# Shaping a nanobody against an opioid growth factor receptor domain protein

Our target is an opioid growth factor receptor (OGFr) conserved domain-containing protein from Gammaproteobacteria: MQNFSPLLQFYANQIPDTHGRYIEDIWEFNHQKLEYTHNFIQWIFPLEVMSRYHPSPVLTKQDRLDFAHSDLLKQHQQKSLDVMLDFWGMVRDGLNIVEKGILTKKEYTWLKPHDHNQLRMTRTIHSLALCDQLELALSLQQALLVIADKYGNVSPKIFDYWLSATSVPSLDR

And here is our starting nanobody: QLQLVESGGGLVQAGGSMRLSCAASRNIGNIDVGWHRQAPGKQRELVAKIILKYTSYADSVKGRFTISRDNTKNTVYLQMNSLKVEDTAVYYCAALESSTGTLYWGQGTQVTVSS

Predicted structure:
Amino acid sequence: MQNFSPLLQFYANQIPDTHGRYIEDIWEFNHQKLEYTHNFIQWIFPLEVMSRYHPSPVLTKQDRLDFAHSDLLKQHQQKSLDVMLDFWGMVRDGLNIVEKGILTKKEYTWLKPHDHNQLRMTRTIHSLALCDQLELALSLQQALLVIADKYGNVSPKIFDYWLSATSVPSLDR
Amino acid sequence: QLQLVESGGGLVQAGGSMRLSCAASRNIGNIDVGWHRQAPGKQRELVAKIILKYTSYADSVKGRFTISRDNTKNTVYLQMNSLKVEDTAVYYCAALESSTGTLYWGQGTQVTVSS
């Protein structure tokens, strides 16, 4: 057995998060629960730094190496992505990410100038890049810019966050 | 299969300017491209990116480098001004083909900035 950290044991569906949820439980959230639950996104898209406002799991350099060598962990991150894409009005086939149909700002509030899902999207891009899934991170980044330009009125500062989110710390230091 | 060919590199004195080109082998419509660089013994880092009308730059090059494109020539440019010795690297372009999600890389072009 690999000596996975608690975060990666959660990601492998071996133990629950600090709220008693397995990753499979989060994959079964309906859209209302995805919108109004504020403490799951840090578990399915962990970053290398703690959340500014809440304690959150932290992805270590060793965690990133273990992710890079685990098809299971990458598969689970892709499943987590597909759950969030569906919630945000998108669908994925491999590296191709597109909107499911015509999106409105009323139904998909992340298309408004400011919405908390835009920061979740930034986190998702960054976490994918941290976890050795750079091509998928780039595909998500492109899809968000294209879709937001087509249907939305998203603040230019949010575009800057999305564009910058694929820049991650080096593992070779 | 998409091929990317970088050109325009070479030797330049500090404070000088240089323009890199990244030419795509076929028309892929609106070319979304990132310029990366790799100095000896360092990891490859993103320098500039263009997606649709939106551009982004690494902090180390903001105000000095400008990315642009000419879709009629299937070419993306990196204009580099006020060059520093620290800008010495092999510069690579990368393009994402949106229909397949495939990331393509060029062979690289050497930029050397002498003091």

Let's look at the site, numbering residues sequentially along each chain rather than by an antibody scheme. It is mostly helical, with polar groups among hydrophobic ones. From the binder's CDR2 loop, I51 rests on target Q141, L145 and L163, while L52 meets target V146 and D149. Binder Y54 lies against target F159 and hydrogen-bonds to D149. From CDR3, L96 leans on target S139 and Q142.

All the structures and binding effects here come from computer prediction, not from measurements at the bench. Each mutant is built on the best sequence so far, the working design, and judged against it. Swaps are always in the binder.

## 1. T55→I, S99→E, G101→D

We begin with T55→I, S99→E and G101→D, and get a predicted loss. The original residues only graze target L163, N96 and L95, respectively. The mutant cannot be placed reliably on the target, so although two new negative charges in CDR3 might be unwelcome, the contacts cannot tell us.

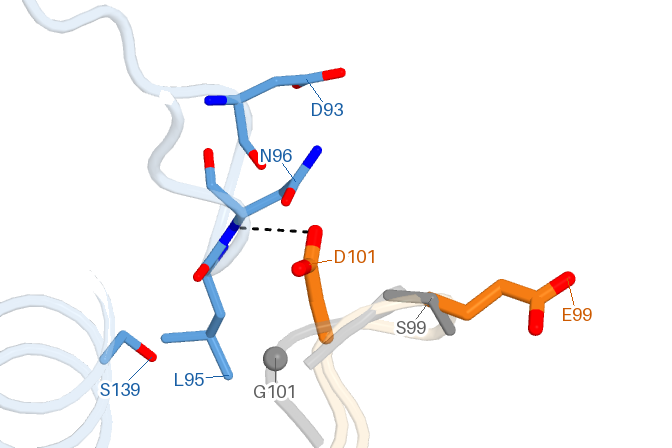
G101→D and S99→E, with old side chains gray and new ones orange, beside target D93, L95, N96 and S139 in blue. These views use one predicted model apiece and draw its polar contacts as dashes; the description keeps to bonds found in a majority of the models.

## 2. L52→V, S56→E, S98→G

Combining L52→V, S56→E and S98→G also brings a predicted loss. Beforehand, binder L52 touches target V146 and D149, binder S56 touches target L163, and binder S98 brushes target N96 and Q142. Afterward we have no dependable complex, and no way to divide the blame.

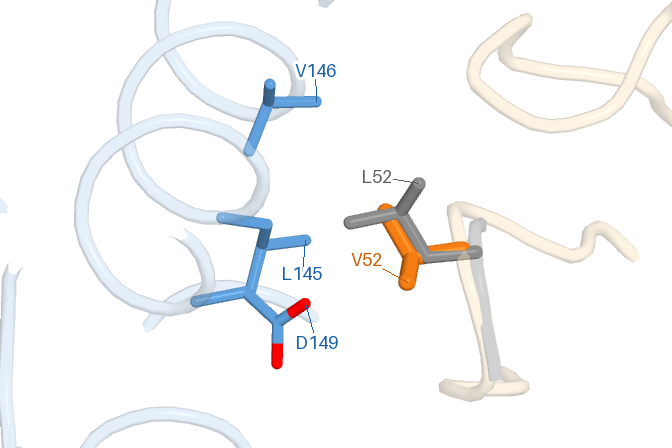
L52→V beside target L145, V146 and D149.

## 3. L52→V, S56→E, L96→F

Now take L52→V and S56→E with L96→F: a predicted gain. The valine keeps target V146 but gives up D149, and the glutamate reaches target S164 as well as L163. At binder position 96, contact shifts from target S139 and Q142 to E135, L138 and S139. A broad ring plausibly covers that helix better, though this mutant doesn't isolate it. All three swaps enter the working design.

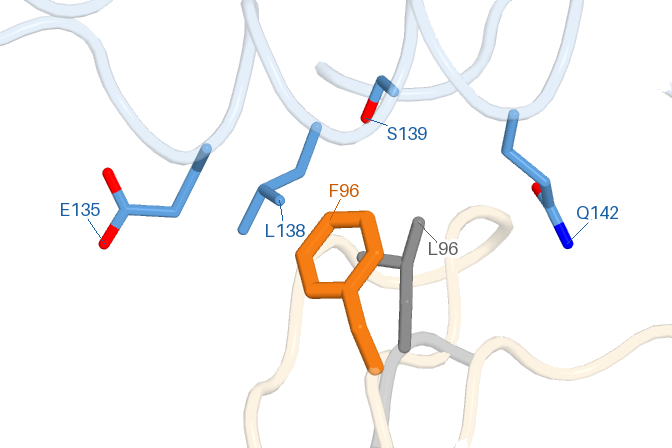
L96→F among target E135, L138, S139 and Q142.

## 4. V52→A, Y54→R, S98→R

A large predicted loss follows V52→A, Y54→R and S98→R. We have disturbed three contacts at once: valine on target V146, tyrosine on target D149 and F159, and serine's hydrogen bond to target Q142. You might expect arginine to pair with D149, but no credible binding arrangement emerges.

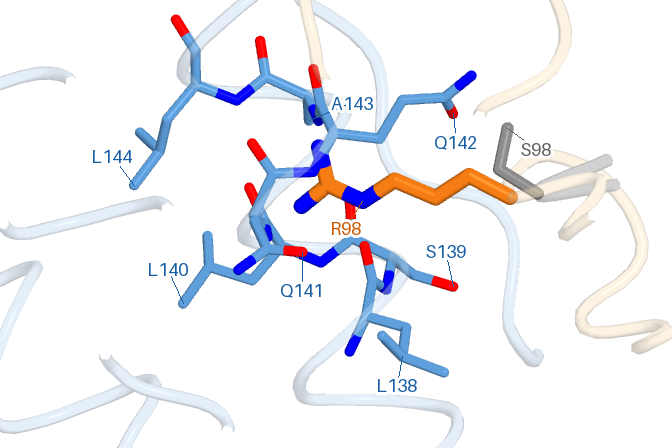
S98→R, laid onto the earlier design's pose, beside target L138 through L144.

## 5. V52→L

Reversing one earlier swap, V52→L, produces a large predicted gain. Leucine holds on to target V146 and regains D149, while binder L103 picks up target L138. The extra carbon apparently lets it span a helical turn that valine cannot. We keep it, so the working design now differs from the start by S56→E and L96→F.

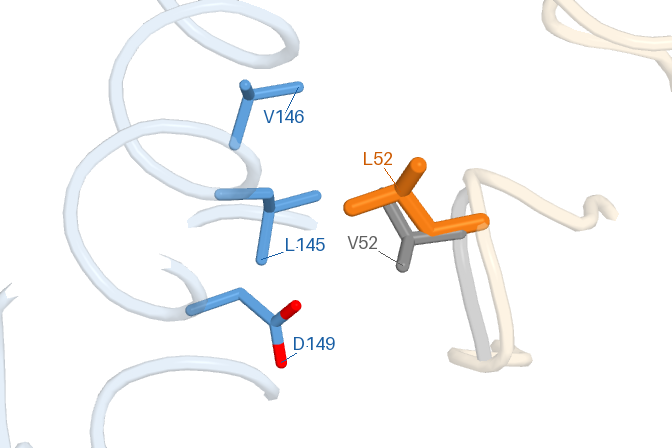
V52→L beside target L145, V146 and D149.

## 6. Y54→L, F96→Y, S99→G

With Y54→L, F96→Y and S99→G, the predicted loss is large. Leucine cannot make tyrosine's hydrogen bond to target D149, and the ring lying on target E135, L138 and S139 acquires a hydroxyl. The serine had only skimmed target N96. Either aromatic position could be responsible, but we have no trustworthy structure to check.

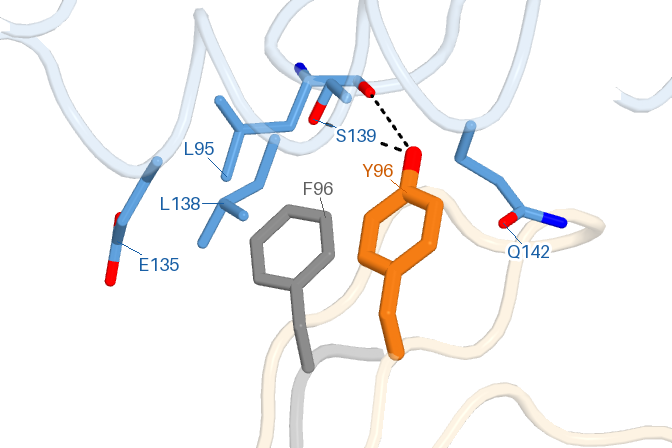
F96→Y with target L95, E135, L138, S139 and Q142.

## 7. F96→M

F96→M alone causes a large predicted loss. Without the ring against target E135, L138 and S139, the nanobody's placement becomes uncertain. Methionine is hydrophobic too, which suggests that phenylalanine's flat, rigid shape matters here.

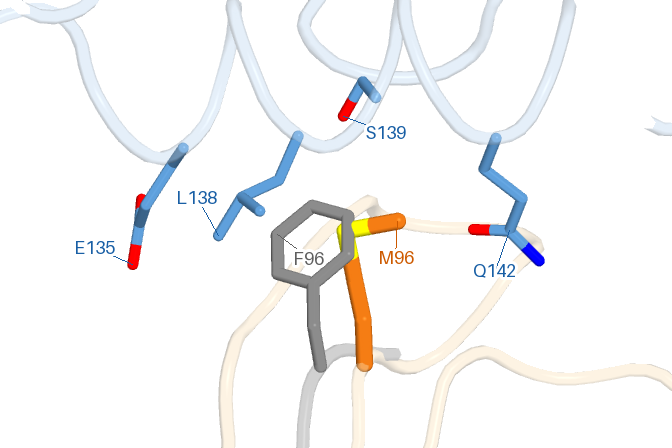
F96→M facing target E135, L138, S139 and Q142.

## 8. L52→I, Y54→R, F96→W

Next come L52→I, Y54→R and F96→W, for a large predicted loss. The old side chains cover, in order, target V146 and D149; L145, D149 and F159; and E135, L138 and S139. No reliable complex remains. Two swaps look conservative, yet isoleucine branches earlier and tryptophan is bulkier, so we cannot simply blame the arginine.

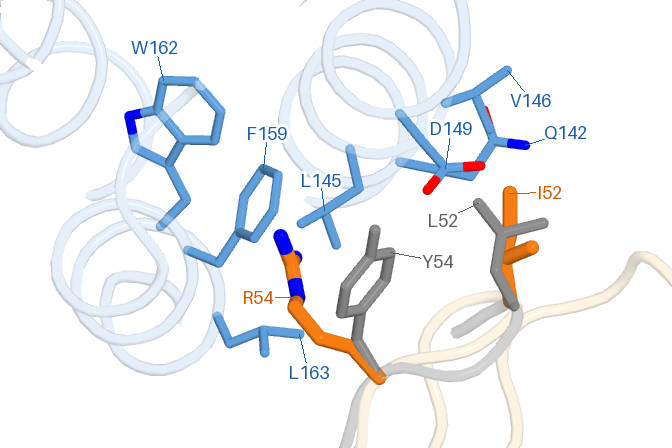
Y54→R and L52→I, laid onto the earlier design's pose, near target L145, V146, D149 and F159.

## 9. S98→G

By itself, S98→G gives a predicted loss. Serine sits against target Q142, whereas glycine only brushes it and target L95, N96 and S139. Binder N30 gains a backbone hydrogen bond to target Q142, but binder K53 loses its salt bridge to target D149, and binder L103 leaves target L138. Removing one small side chain may shift the wider interface.

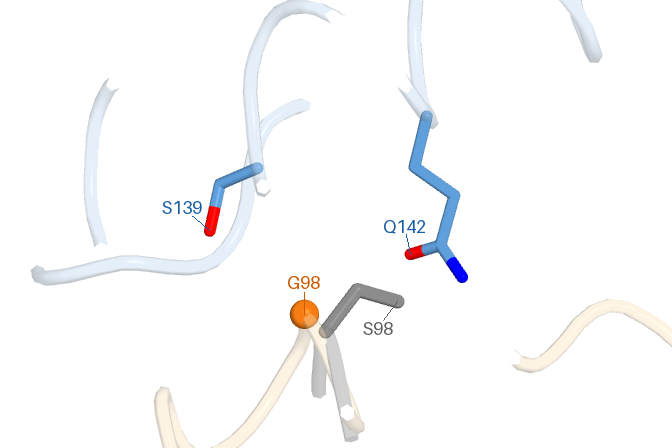
S98→G next to target S139 and Q142.

## 10. F96→V

What about F96→V? That is a large predicted loss, with no convincing fit to the target. Short, branched valine probably cannot cover target E135, L138 and S139 as the ring does.

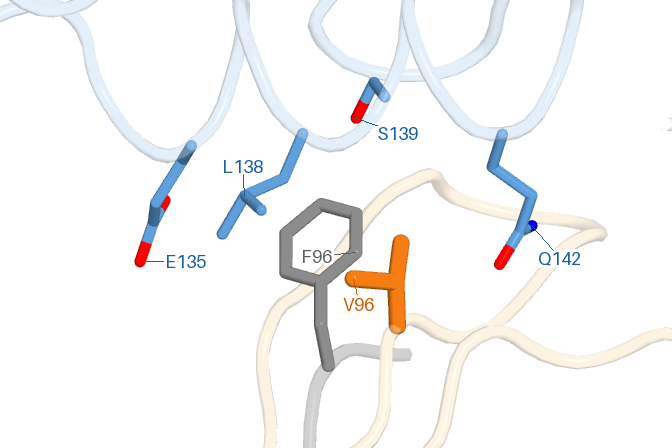
F96→V opposite target E135, L138, S139 and Q142.

## 11. D32→A, E56→S, F96→R

Together, D32→A, E56→S and F96→R lead to a large predicted loss. In CDR1, alanine still touches target Q142, as aspartate did. Serine lets go of target S164 and hardly reaches L163, while arginine keeps only target L138 from the ring's footprint. Thinner packing is a reasonable explanation.

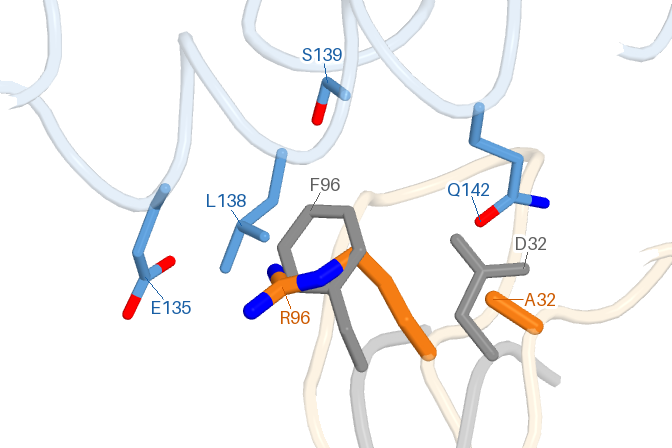
F96→R and D32→A with target E135, L138, S139 and Q142.

## 12. D32→N, E56→N, S98→G

D32→N, E56→N and S98→G deliver a predicted gain. Where aspartate simply rested on target Q142, binder N32 hydrogen-bonds to target Q141 and makes a backbone hydrogen bond with Q142. Binder N56 stays on target L163, hydrogen-bonds to S164 and removes a negative charge near target D160. Glycine again loosens contact with target Q142.

Since S98→G alone was a predicted loss, the neutral amides are the likelier helpers, though we cannot separate them. All three swaps carry forward.

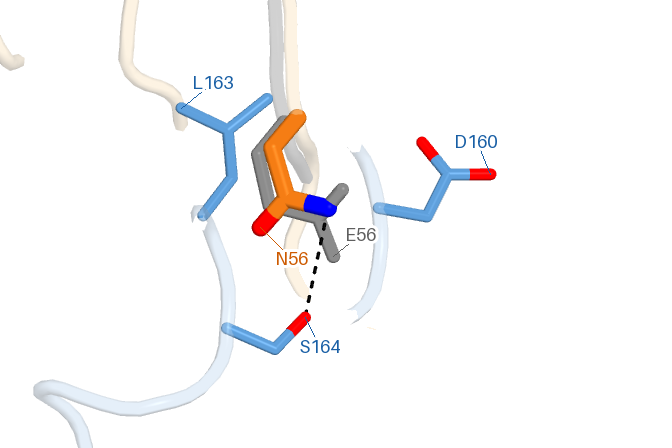
E56→N beside target D160, L163 and S164.

## 13. N56→I, S99→G, G101→F

We see a large predicted loss from N56→I, S99→G and G101→F. Isoleucine touches target D160, L163 and S164 but cannot keep the hydrogen bond. Glycine drops a faint contact with target N96, and phenylalanine settles onto target L95 and N96. Meanwhile binder L52 leaves target D149 and binder Y54 leaves target L145, so the new peripheral packing may not repay the damage at the centre.

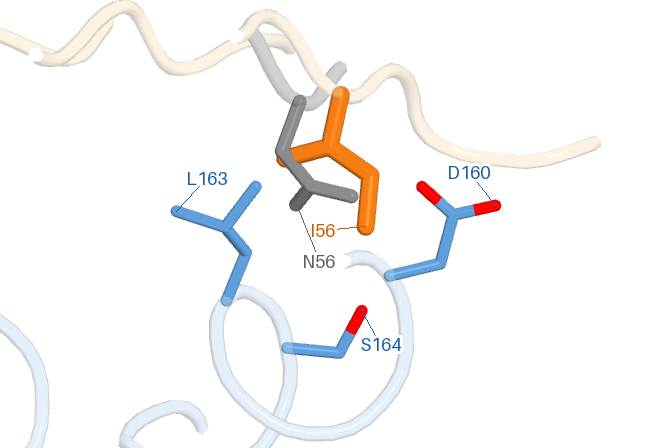
N56→I beside target D160, L163 and S164.

## 14. L52→Y

The single swap L52→Y results in a large predicted loss. Leucine lay against target V146 and D149, but tyrosine merely grazes V146. With valine apparently too short and tyrosine perhaps too bulky, this spot seems selective about size.

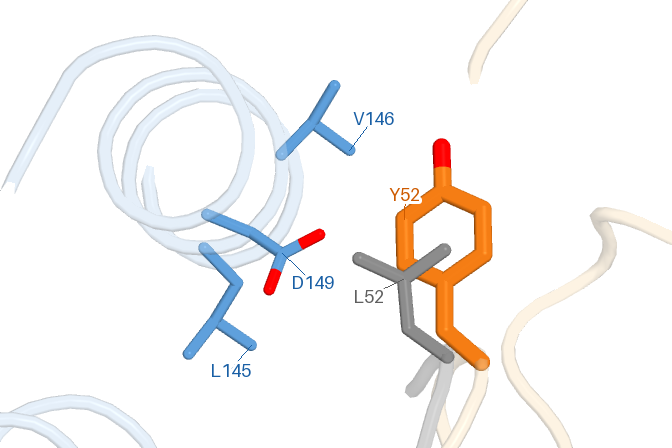
L52→Y near target L145, V146 and D149.

## 15. N32→A, F96→R, G98→S

For N32→A, F96→R and G98→S, the outcome is a predicted loss. Arginine forms a salt bridge with target E135 and hydrogen-bonds to its backbone and to S139, while serine returns to target Q142. Those contacts look attractive, but they may not make up for losing the ring and asparagine's hydrogen bonds to target Q141 and Q142.

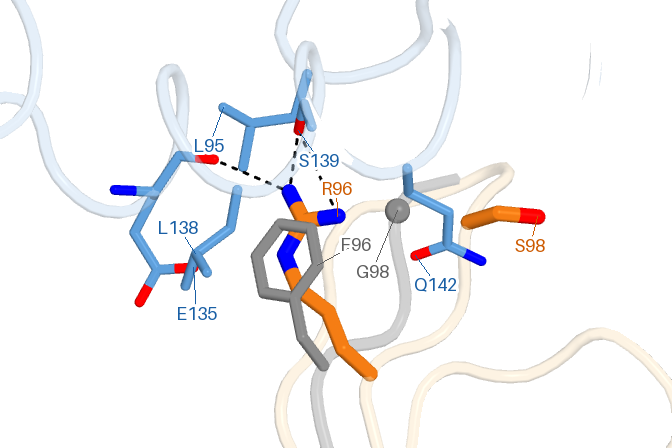
F96→R and G98→S among target L95, E135, L138, S139 and Q142.

## 16. I31→Y, Y54→K, L103→M

I31→Y, Y54→K and L103→M add up to a large predicted loss. Lysine keeps target L145 and F159 but, despite its opposite charge, loses target D149. The new tyrosine gives up a light touch on target Q142, and methionine skims target L138 much as leucine did. Binder position 54 is our main suspect, without proof.

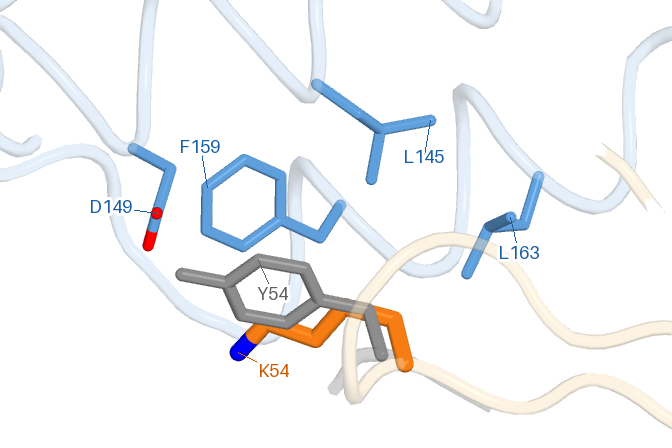
Y54→K with target L145, D149, F159 and L163.

## 17. Y54→F, F96→T, G101→L

Another large predicted loss comes with Y54→F, F96→T and G101→L. We remove both the hydroxyl that bonds to target D149 and the ring on target E135, L138 and S139, while adding bulk near target L95. The resulting complex is too uncertain to show which matters most.

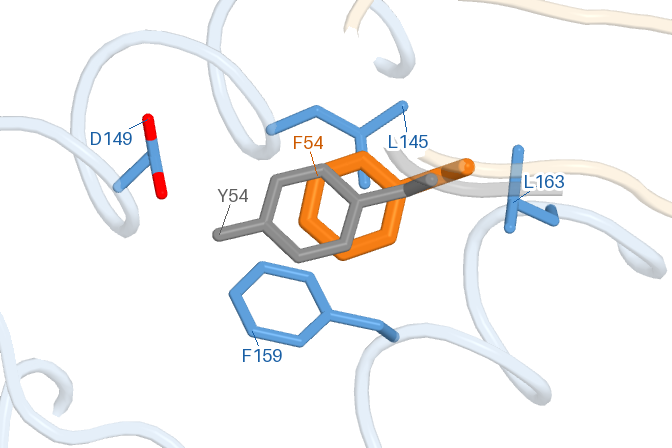
Y54→F with target L145, D149, F159 and L163.

## 18. N32→Y

N32→Y leaves predicted binding essentially unchanged. Tyrosine keeps the backbone hydrogen bond with target Q142 and trades the bond to target Q141 for packing on L138, while binder Y54 slips off target L145. These changes seem to cancel, and the working design retains asparagine.

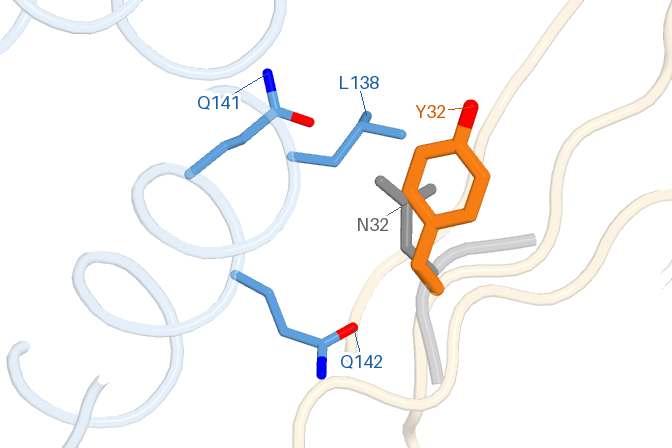
N32→Y near target L138, Q141 and Q142.

## What this target wants

Our best design is mutant 12, a large predicted gain over the start, with a confidently modelled interface. Its net swaps are D32→N, S56→N, L96→F and S98→G: QLQLVESGGGLVQAGGSMRLSCAASRNIGNINVGWHRQAPGKQRELVAKIILKYTNYADSVKGRFTISRDNTKNTVYLQMNSLKVEDTAVYYCAAFEGSTGTLYWGQGTQVTVSS

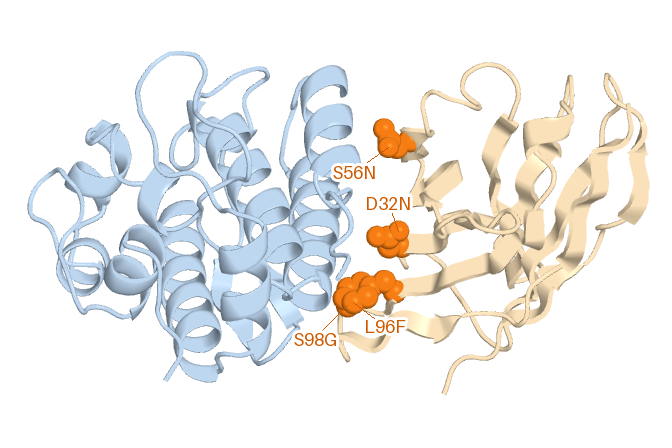
The whole final complex, with the target pale blue, the binder pale orange and side chains that differ from the start as orange spheres.

So what should you take home? The predictions favor a CDR2 that covers the hydrophobic patch and engages its polar edge. Binder I51 sits on target L145 and L163, binder L52 spans target V146 and D149, and binder Y54 offers a ring to target F159 and a hydroxyl to D149. Binder K53 pairs with that same aspartate, and binder K49 hydrogen-bonds to target Q141 and T166. In CDR3, they favor phenylalanine at 96, against target E135, L138 and S139.

They also lean toward neutral side chains at binder positions 32 and 56: asparagine or tyrosine at 32, and a hydrogen-bonding amide at 56, near acidic target D160. Binder G98 comes along with no demonstrated benefit of its own.

The clearest predicted penalties come from single swaps: valine or tyrosine at binder position 52, and methionine or valine at 96. Replacing binder Y54 also looks best avoided, though we only see it changed alongside other swaps.